Substitutions in a minibinder against a DUF2846 domain-containing protein

The target is a DUF2846 domain-containing protein from Bacteroidota, possibly just one domain of it.

Target sequence: MRYLIFLFPLFAICQSNSQSAGGFRFYDSNRSNITLYQTIGSRFYHKKYLTSLINGKKVEVRFDAFKDVMYIRFNDNYSEYLLPSKNNVSILLGGKEPWLAYDNKWYRLLFRDKKKSYLFKPIVEYSKPRMANSGYSVNKAAEFKLKKRFFVLEAGTLKKVSKKELKKIGIIKMINSL

Starting binder: GVTFEQLEELMAINKVEAEKITKINKRIDELDPMLDGGDPDVEREWKELVKLSNAKAKVFNKETAALFELILEYLQQN

All structures and binding outcomes here are computational predictions, not measurements.

1. A57L, in the binder's second helix, leaves predicted binding essentially unchanged. Alanine touches target F26, and the longer leucine also reaches target F24 and R25. Meanwhile, binder N61 loses its hydrogen bond to the target F24 backbone, and binder E69 its salt bridge with target K86. Gains and losses may cancel, and the starting design remains the parent.

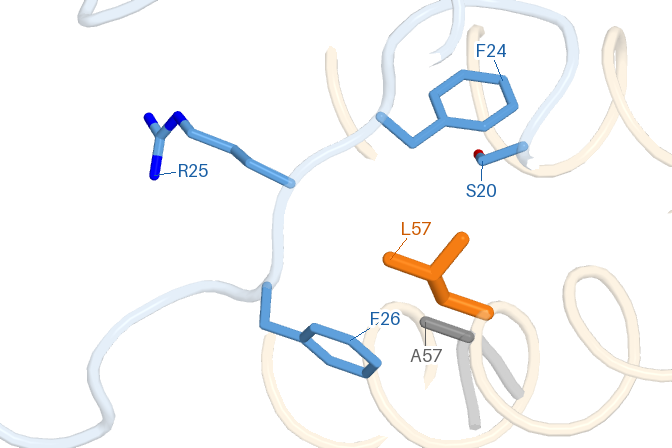
A57L beside target F24, R25 and F26, with the old side chain gray, the new one orange and target residues blue. Each close-up shows one of several predicted models, with close polar atoms joined by dashes; the text counts only contacts that most of the models share.

2. F4Y/F60L is predicted to weaken binding greatly and is discarded. In the parent, F4 on the first helix lies against target F74 and Y78, while F60 on the second meets target Q19 and F24. The mutant cannot be placed reliably, so its contacts are unknown. Either an added hydroxyl in an aromatic cluster or the loss of the ring at 60 could be responsible.

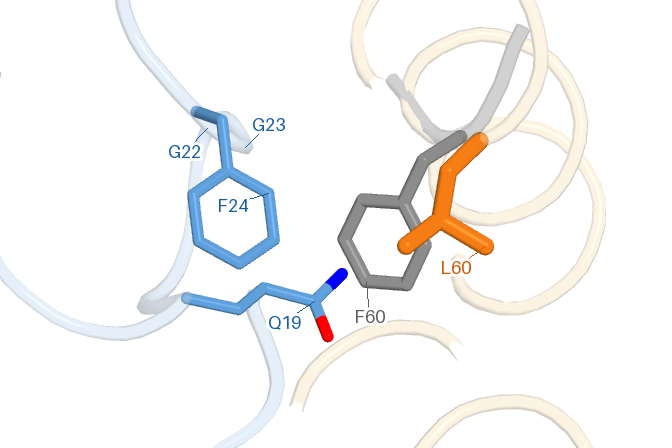
F60L with target Q19, G22, G23 and F24.

3. V2I/F60H improves predicted binding and becomes the parent. Position 2, in the binder's N-terminal loop, has no lasting target contact with either residue. Histidine at 60 keeps a ring against target F24 but gives up Q19, and binder L7 picks up target F74. A smaller, more polar ring may suit this spot, though the two substitutions cannot be credited separately.

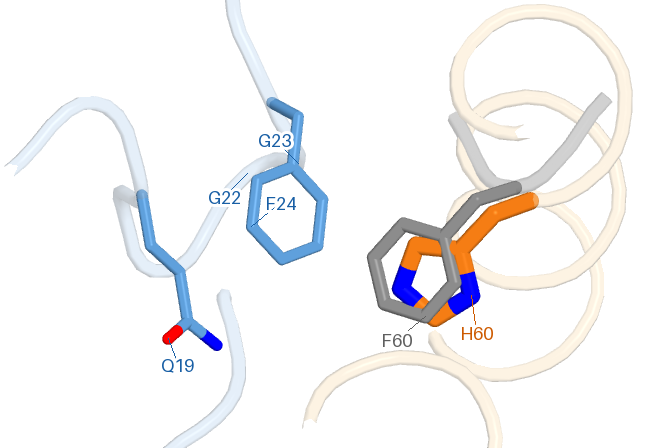
F60H with target Q19, G22, G23 and F24.

4. E8M/N61D ranks far lower and is dropped. Methionine at 8 still touches target Y78 but cannot make the glutamate's hydrogen bond to it. N61 donates a hydrogen bond to the target F24 backbone, whereas aspartate, lacking the amide NH2, bonds instead to target S20 and the backbone of A21 and G22. Binder K58 also loses target F26. The new bonds apparently do not compensate, though either substitution could be the costly one.

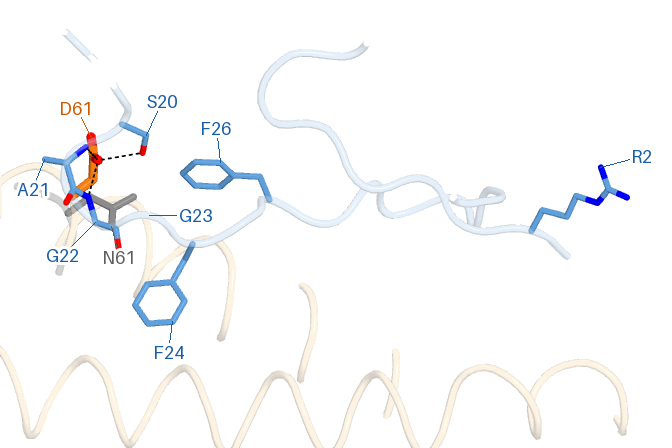
N61D with target S20, A21, G22, G23 and F24.

5. L72Q alone sharply reduces predicted binding, so the parent keeps its leucine. That second-helix side chain nestles among target L83, P84, K86 and V89, a largely nonpolar site. No dependable model of the mutant complex emerges, but the likely problem is burying a polar amide where hydrocarbon fits well.

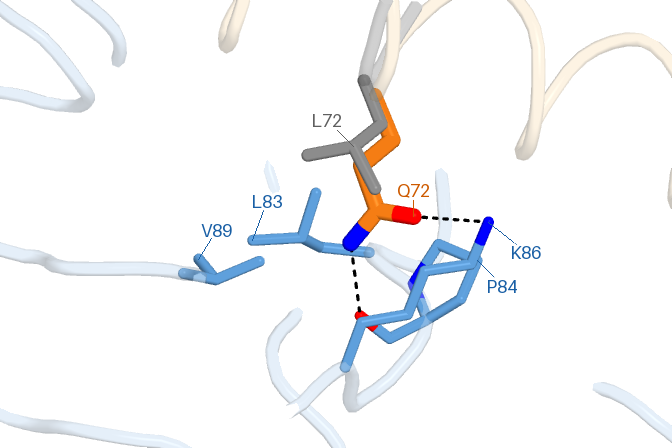
L72Q with target L83, P84, K86 and V89.

6. With M11F/A18E, both in the first helix, predicted binding is reduced and neither is kept. Phenylalanine meets the same target aromatics as methionine (F74, Y78 and Y81), and glutamate touches target F24 as alanine does. Binder L7 loses target F74, and binder L75 trades target V59 for F74. A rigid ring may crowd the cluster, or a charge may sit poorly beside F24, but the contacts do not settle it.

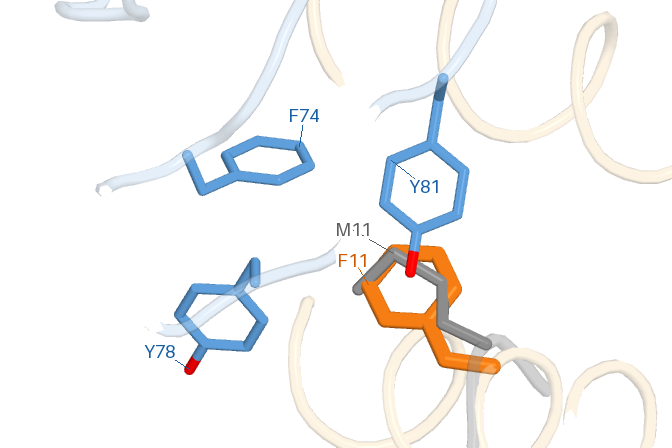
M11F with target F74, Y78 and Y81.

7. F4Q/F68L ranks far below the parent and goes no further. Glutamine at 4 only grazes target F74 and leaves Y78, both of which phenylalanine covers. Leucine at 68, on the second helix, retains target Y81, L82 and P84 but loses G22. The lost aromatic packing looks the bigger change, and F4 is also replaced in mutant 2, but neither mutant tests it alone.

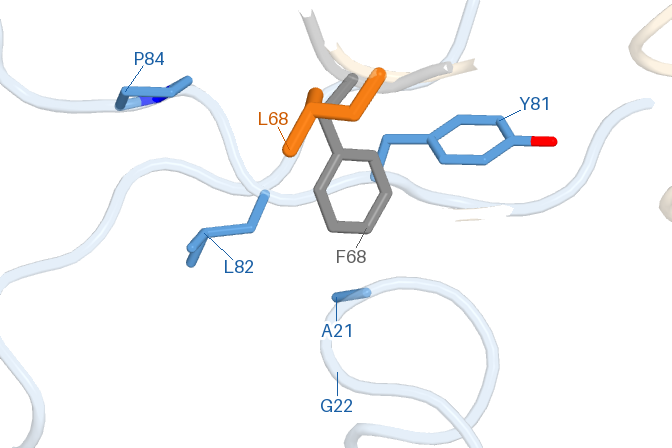
F68L with target G22, Y81, L82 and P84.

8. E63K/Q76M is predicted to strengthen binding, and both substitutions are carried forward. The contacts do not explain the gain. Position 63 in the second helix has no persistent target contact with either charge. Position 76, at that helix's end, hydrogen bonds to target N55 before and after, through a backbone interaction that does not need glutamine.

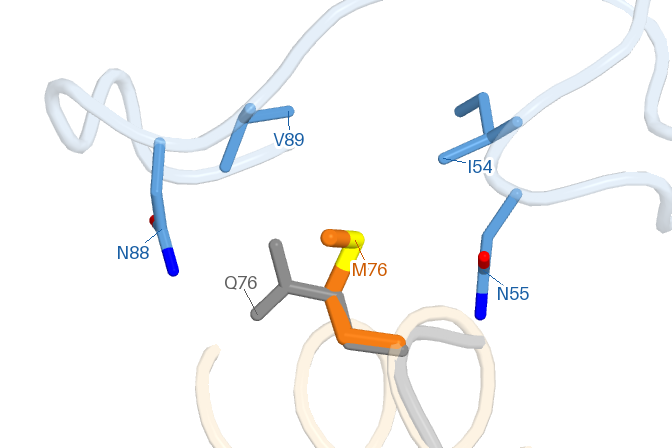
Q76M with target I54, N55, N88 and V89.

9. For T22N/D36Y, predicted binding is about the same, and the parent stands. In the first helix, asparagine at 22 makes fuller contact with target F24 than threonine does. Tyrosine at 36 gives up the aspartate's salt bridge to target R31 and finds no stable partner, while binder D32 and L35 also lose interactions with that arginine. Either these salt bridges matter little or gains elsewhere offset them.

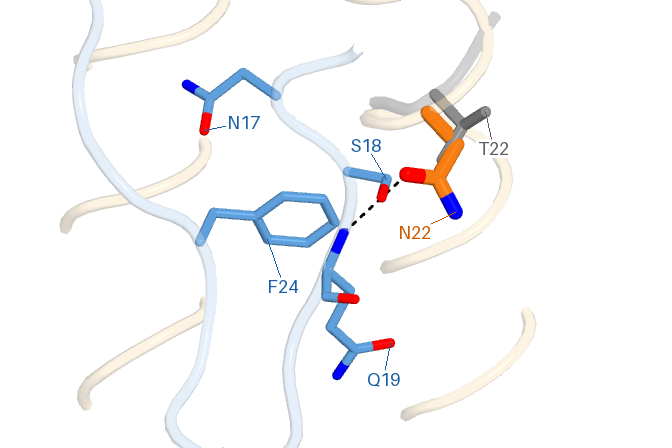
T22N with target N17, S18, Q19 and F24.

10. D36E/Y74A causes a large drop in predicted binding and is not retained. The mutant's placement is too uncertain to read. Glutamate preserves the charge that pairs with target R31, whereas alanine removes the binder's Y74 ring from against target K57 and F74. Since mutant 9 tolerates a more drastic change at 36, the missing tyrosine is the likelier cause.

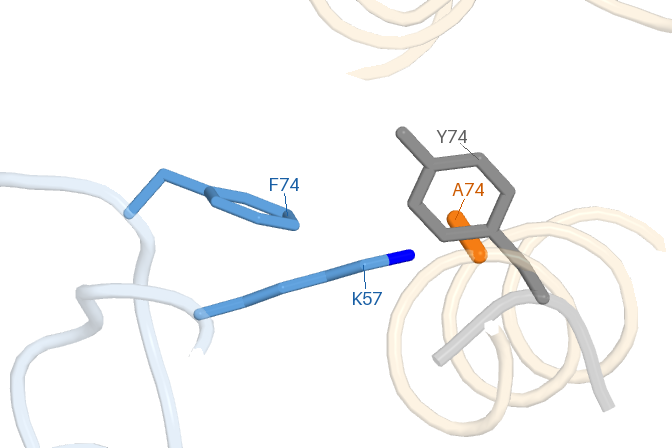
Binder Y74A with target K57 and F74.

11. A57L/F68Y ranks level with the parent, which stays. Leucine at 57 now touches target F24 in place of F26, and as in mutant 1, binder N61 loses its bond to the F24 backbone. That bond therefore seems dispensable, at least with leucine nearby. Tyrosine at 68 holds target Y81, L82 and P84 but loses the phenylalanine's contact with A21, and its hydroxyl brings no evident benefit.

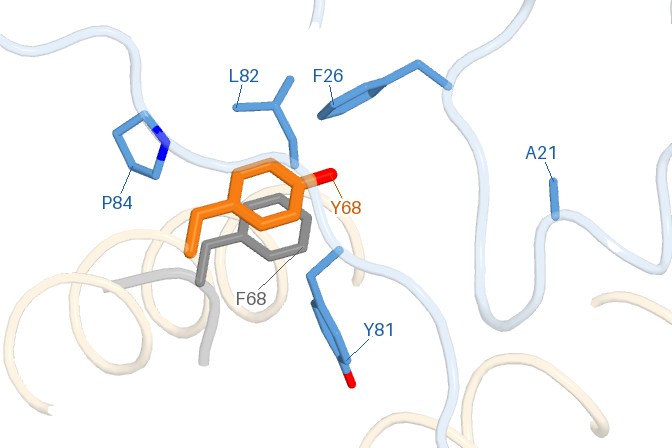
F68Y with target A21, Y81, L82 and P84.

12. Predicted binding falls steeply with D36F/L72I, and the pair is rejected. Phenylalanine at 36 loses the salt bridge to target R31, much as tyrosine does in mutant 9 without overall cost. That points toward position 72, where isoleucine keeps target L83 but loses P84, K86 and V89. Binder E69 also loses its salt bridge to K86. Isoleucine branches closer to the backbone than leucine, so shape probably matters here as well as hydrophobicity.

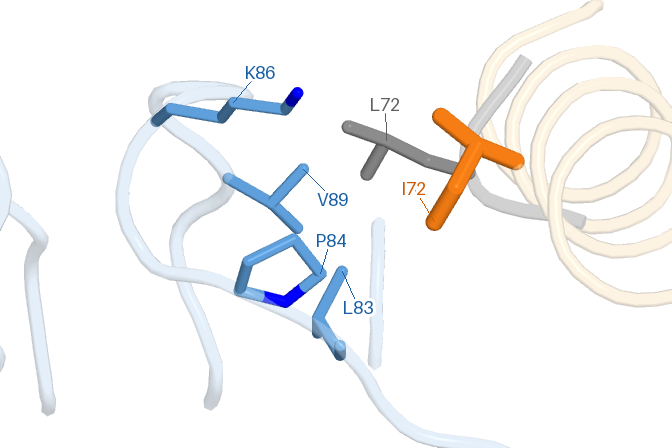
L72I with target L83, P84, K86 and V89.

13. N14Q/K58R is predicted to weaken binding, leaving the parent in place. N14 in the first helix hydrogen bonds to target Y81, but glutamine, one methylene longer, makes no consistent contact. Arginine at 58 lies against target F26 just as lysine does. The lost bond is the more visible explanation, although the arginine may contribute.

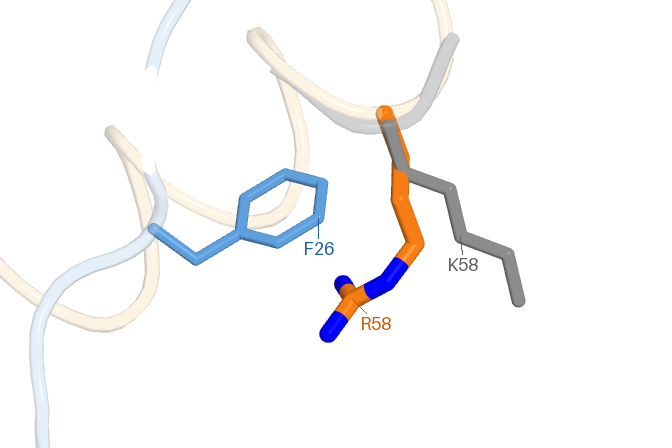
K58R with target F26.

14. F68N improves predicted binding on its own and gives the new parent. Asparagine no longer reaches target A21, but it keeps Y81, L82 and P84 and adds a hydrogen bond to the L82 backbone. The gain plausibly comes from satisfying a polar backbone group that phenylalanine can only cover. A site lined by hydrophobic residues can still favor a polar partner.

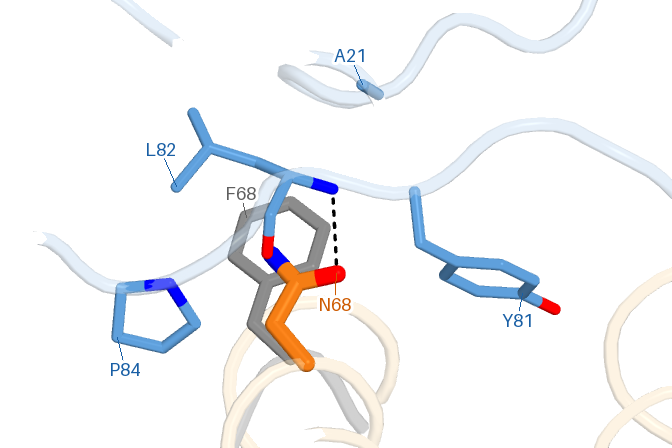
F68N with target A21, Y81, L82 and P84.

15. H60I makes no appreciable difference to predicted binding, so histidine stays. Both side chains rest against target F24, which suggests that this contact needs neither a ring nor a polar group. In hindsight, it also shifts suspicion in mutant 2 toward F4Y, although leucine and isoleucine need not behave alike.

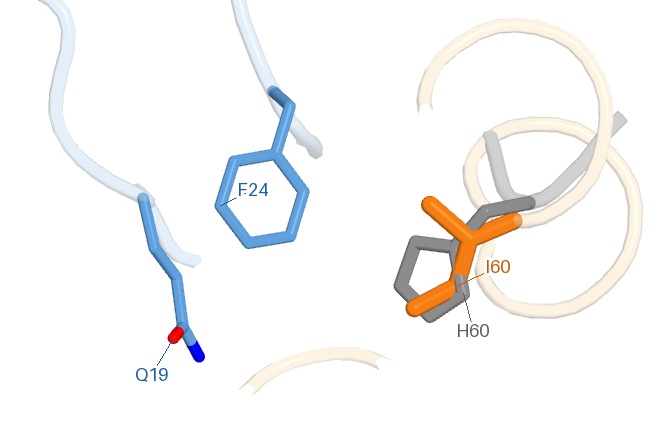
H60I with target Q19 and F24.

16. L7K/N61S ranks much lower and is set aside. Lysine at binder position 7 still touches target F74 but brings a charge to a nonpolar contact. Serine at 61 loses target G23 and the F24 backbone bond, and only brushes the target's F6 and L7. The binder shifts on the target, with its K58 leaving target F26 and its Y74 leaving target K57. Either substitution could drive this rearrangement.

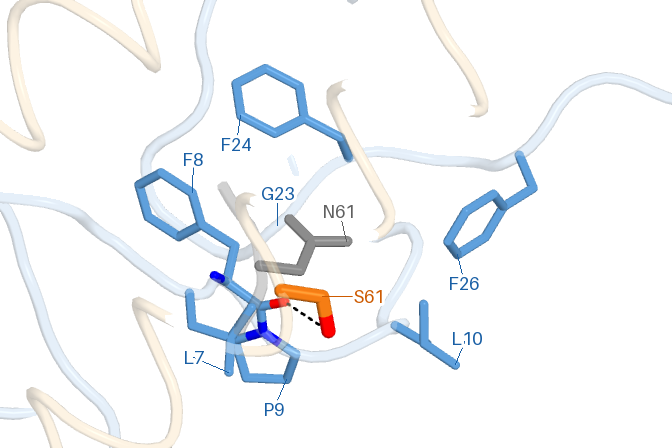
N61S with target L7, G23, F24 and F26.

17. W46F/N68Q leaves predicted binding roughly unchanged and is not adopted. Tryptophan at 46, in the second helix, covers target S29 and R31, while phenylalanine just skims R31. Glutamine at 68 reproduces the asparagine's contacts, including the bond to the target L82 backbone. This fits the idea that an amide at 68 is useful and that contact near R31 is more forgiving.

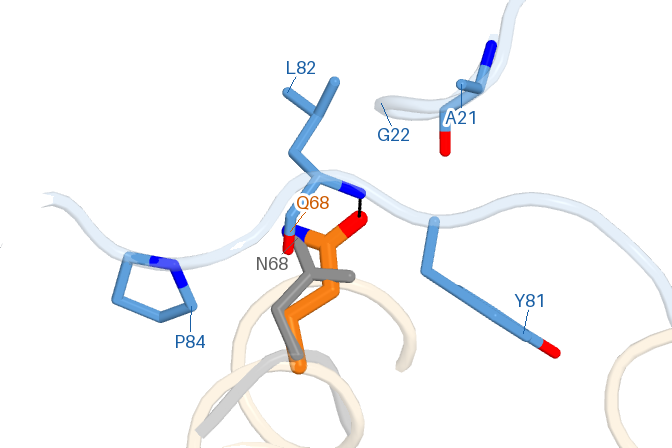
N68Q with target Y81, L82 and P84.

The best design overall is mutant 14, which carries V2I/F60H/E63K/F68N/Q76M. It ranks far higher than the starting binder, and its interface is predicted with confidence.

Final binder: GITFEQLEELMAINKVEAEKITKINKRIDELDPMLDGGDPDVEREWKELVKLSNAKAKVHNKKTAALNELILEYLMQN

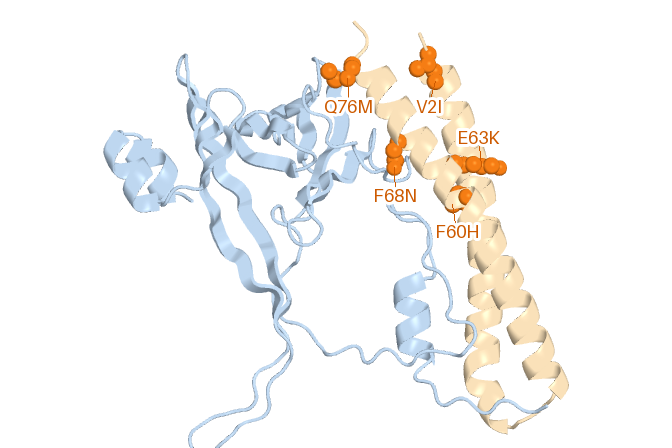
The final complex, with the target pale blue, the binder pale orange and the side chains that differ from the start as orange spheres.

The predictions favor a binder that covers the target's hydrophobic patches with well-fitting side chains and pairs with the backbone beside them. The clearest evidence comes from single substitutions. Binder position 72 favors leucine against target L83, P84, K86 and V89, with glutamine and probably isoleucine to be avoided. Position 68 favors an amide that can bond to the target L82 backbone, with asparagine improving on phenylalanine and glutamine apparently serving as well.

Paired substitutions give more tentative guidance. Around target F74, Y78 and Y81, the predictions favor keeping the binder's nonpolar F4, L7 and M11 and its aromatic Y74, with E8 and N14 bonding to the target tyrosines. Near target F24 they favor a small A18 and asparagine at 61, since both mutants replacing that asparagine rank far lower, even though its backbone bond can be lost without penalty. There is more latitude at binder positions 57 and 60, and apparently at 36 and 46 near target R31. Seemingly conservative swaps deserve caution, since a small change in length, branching or charge can remove the contact a residue is there to make.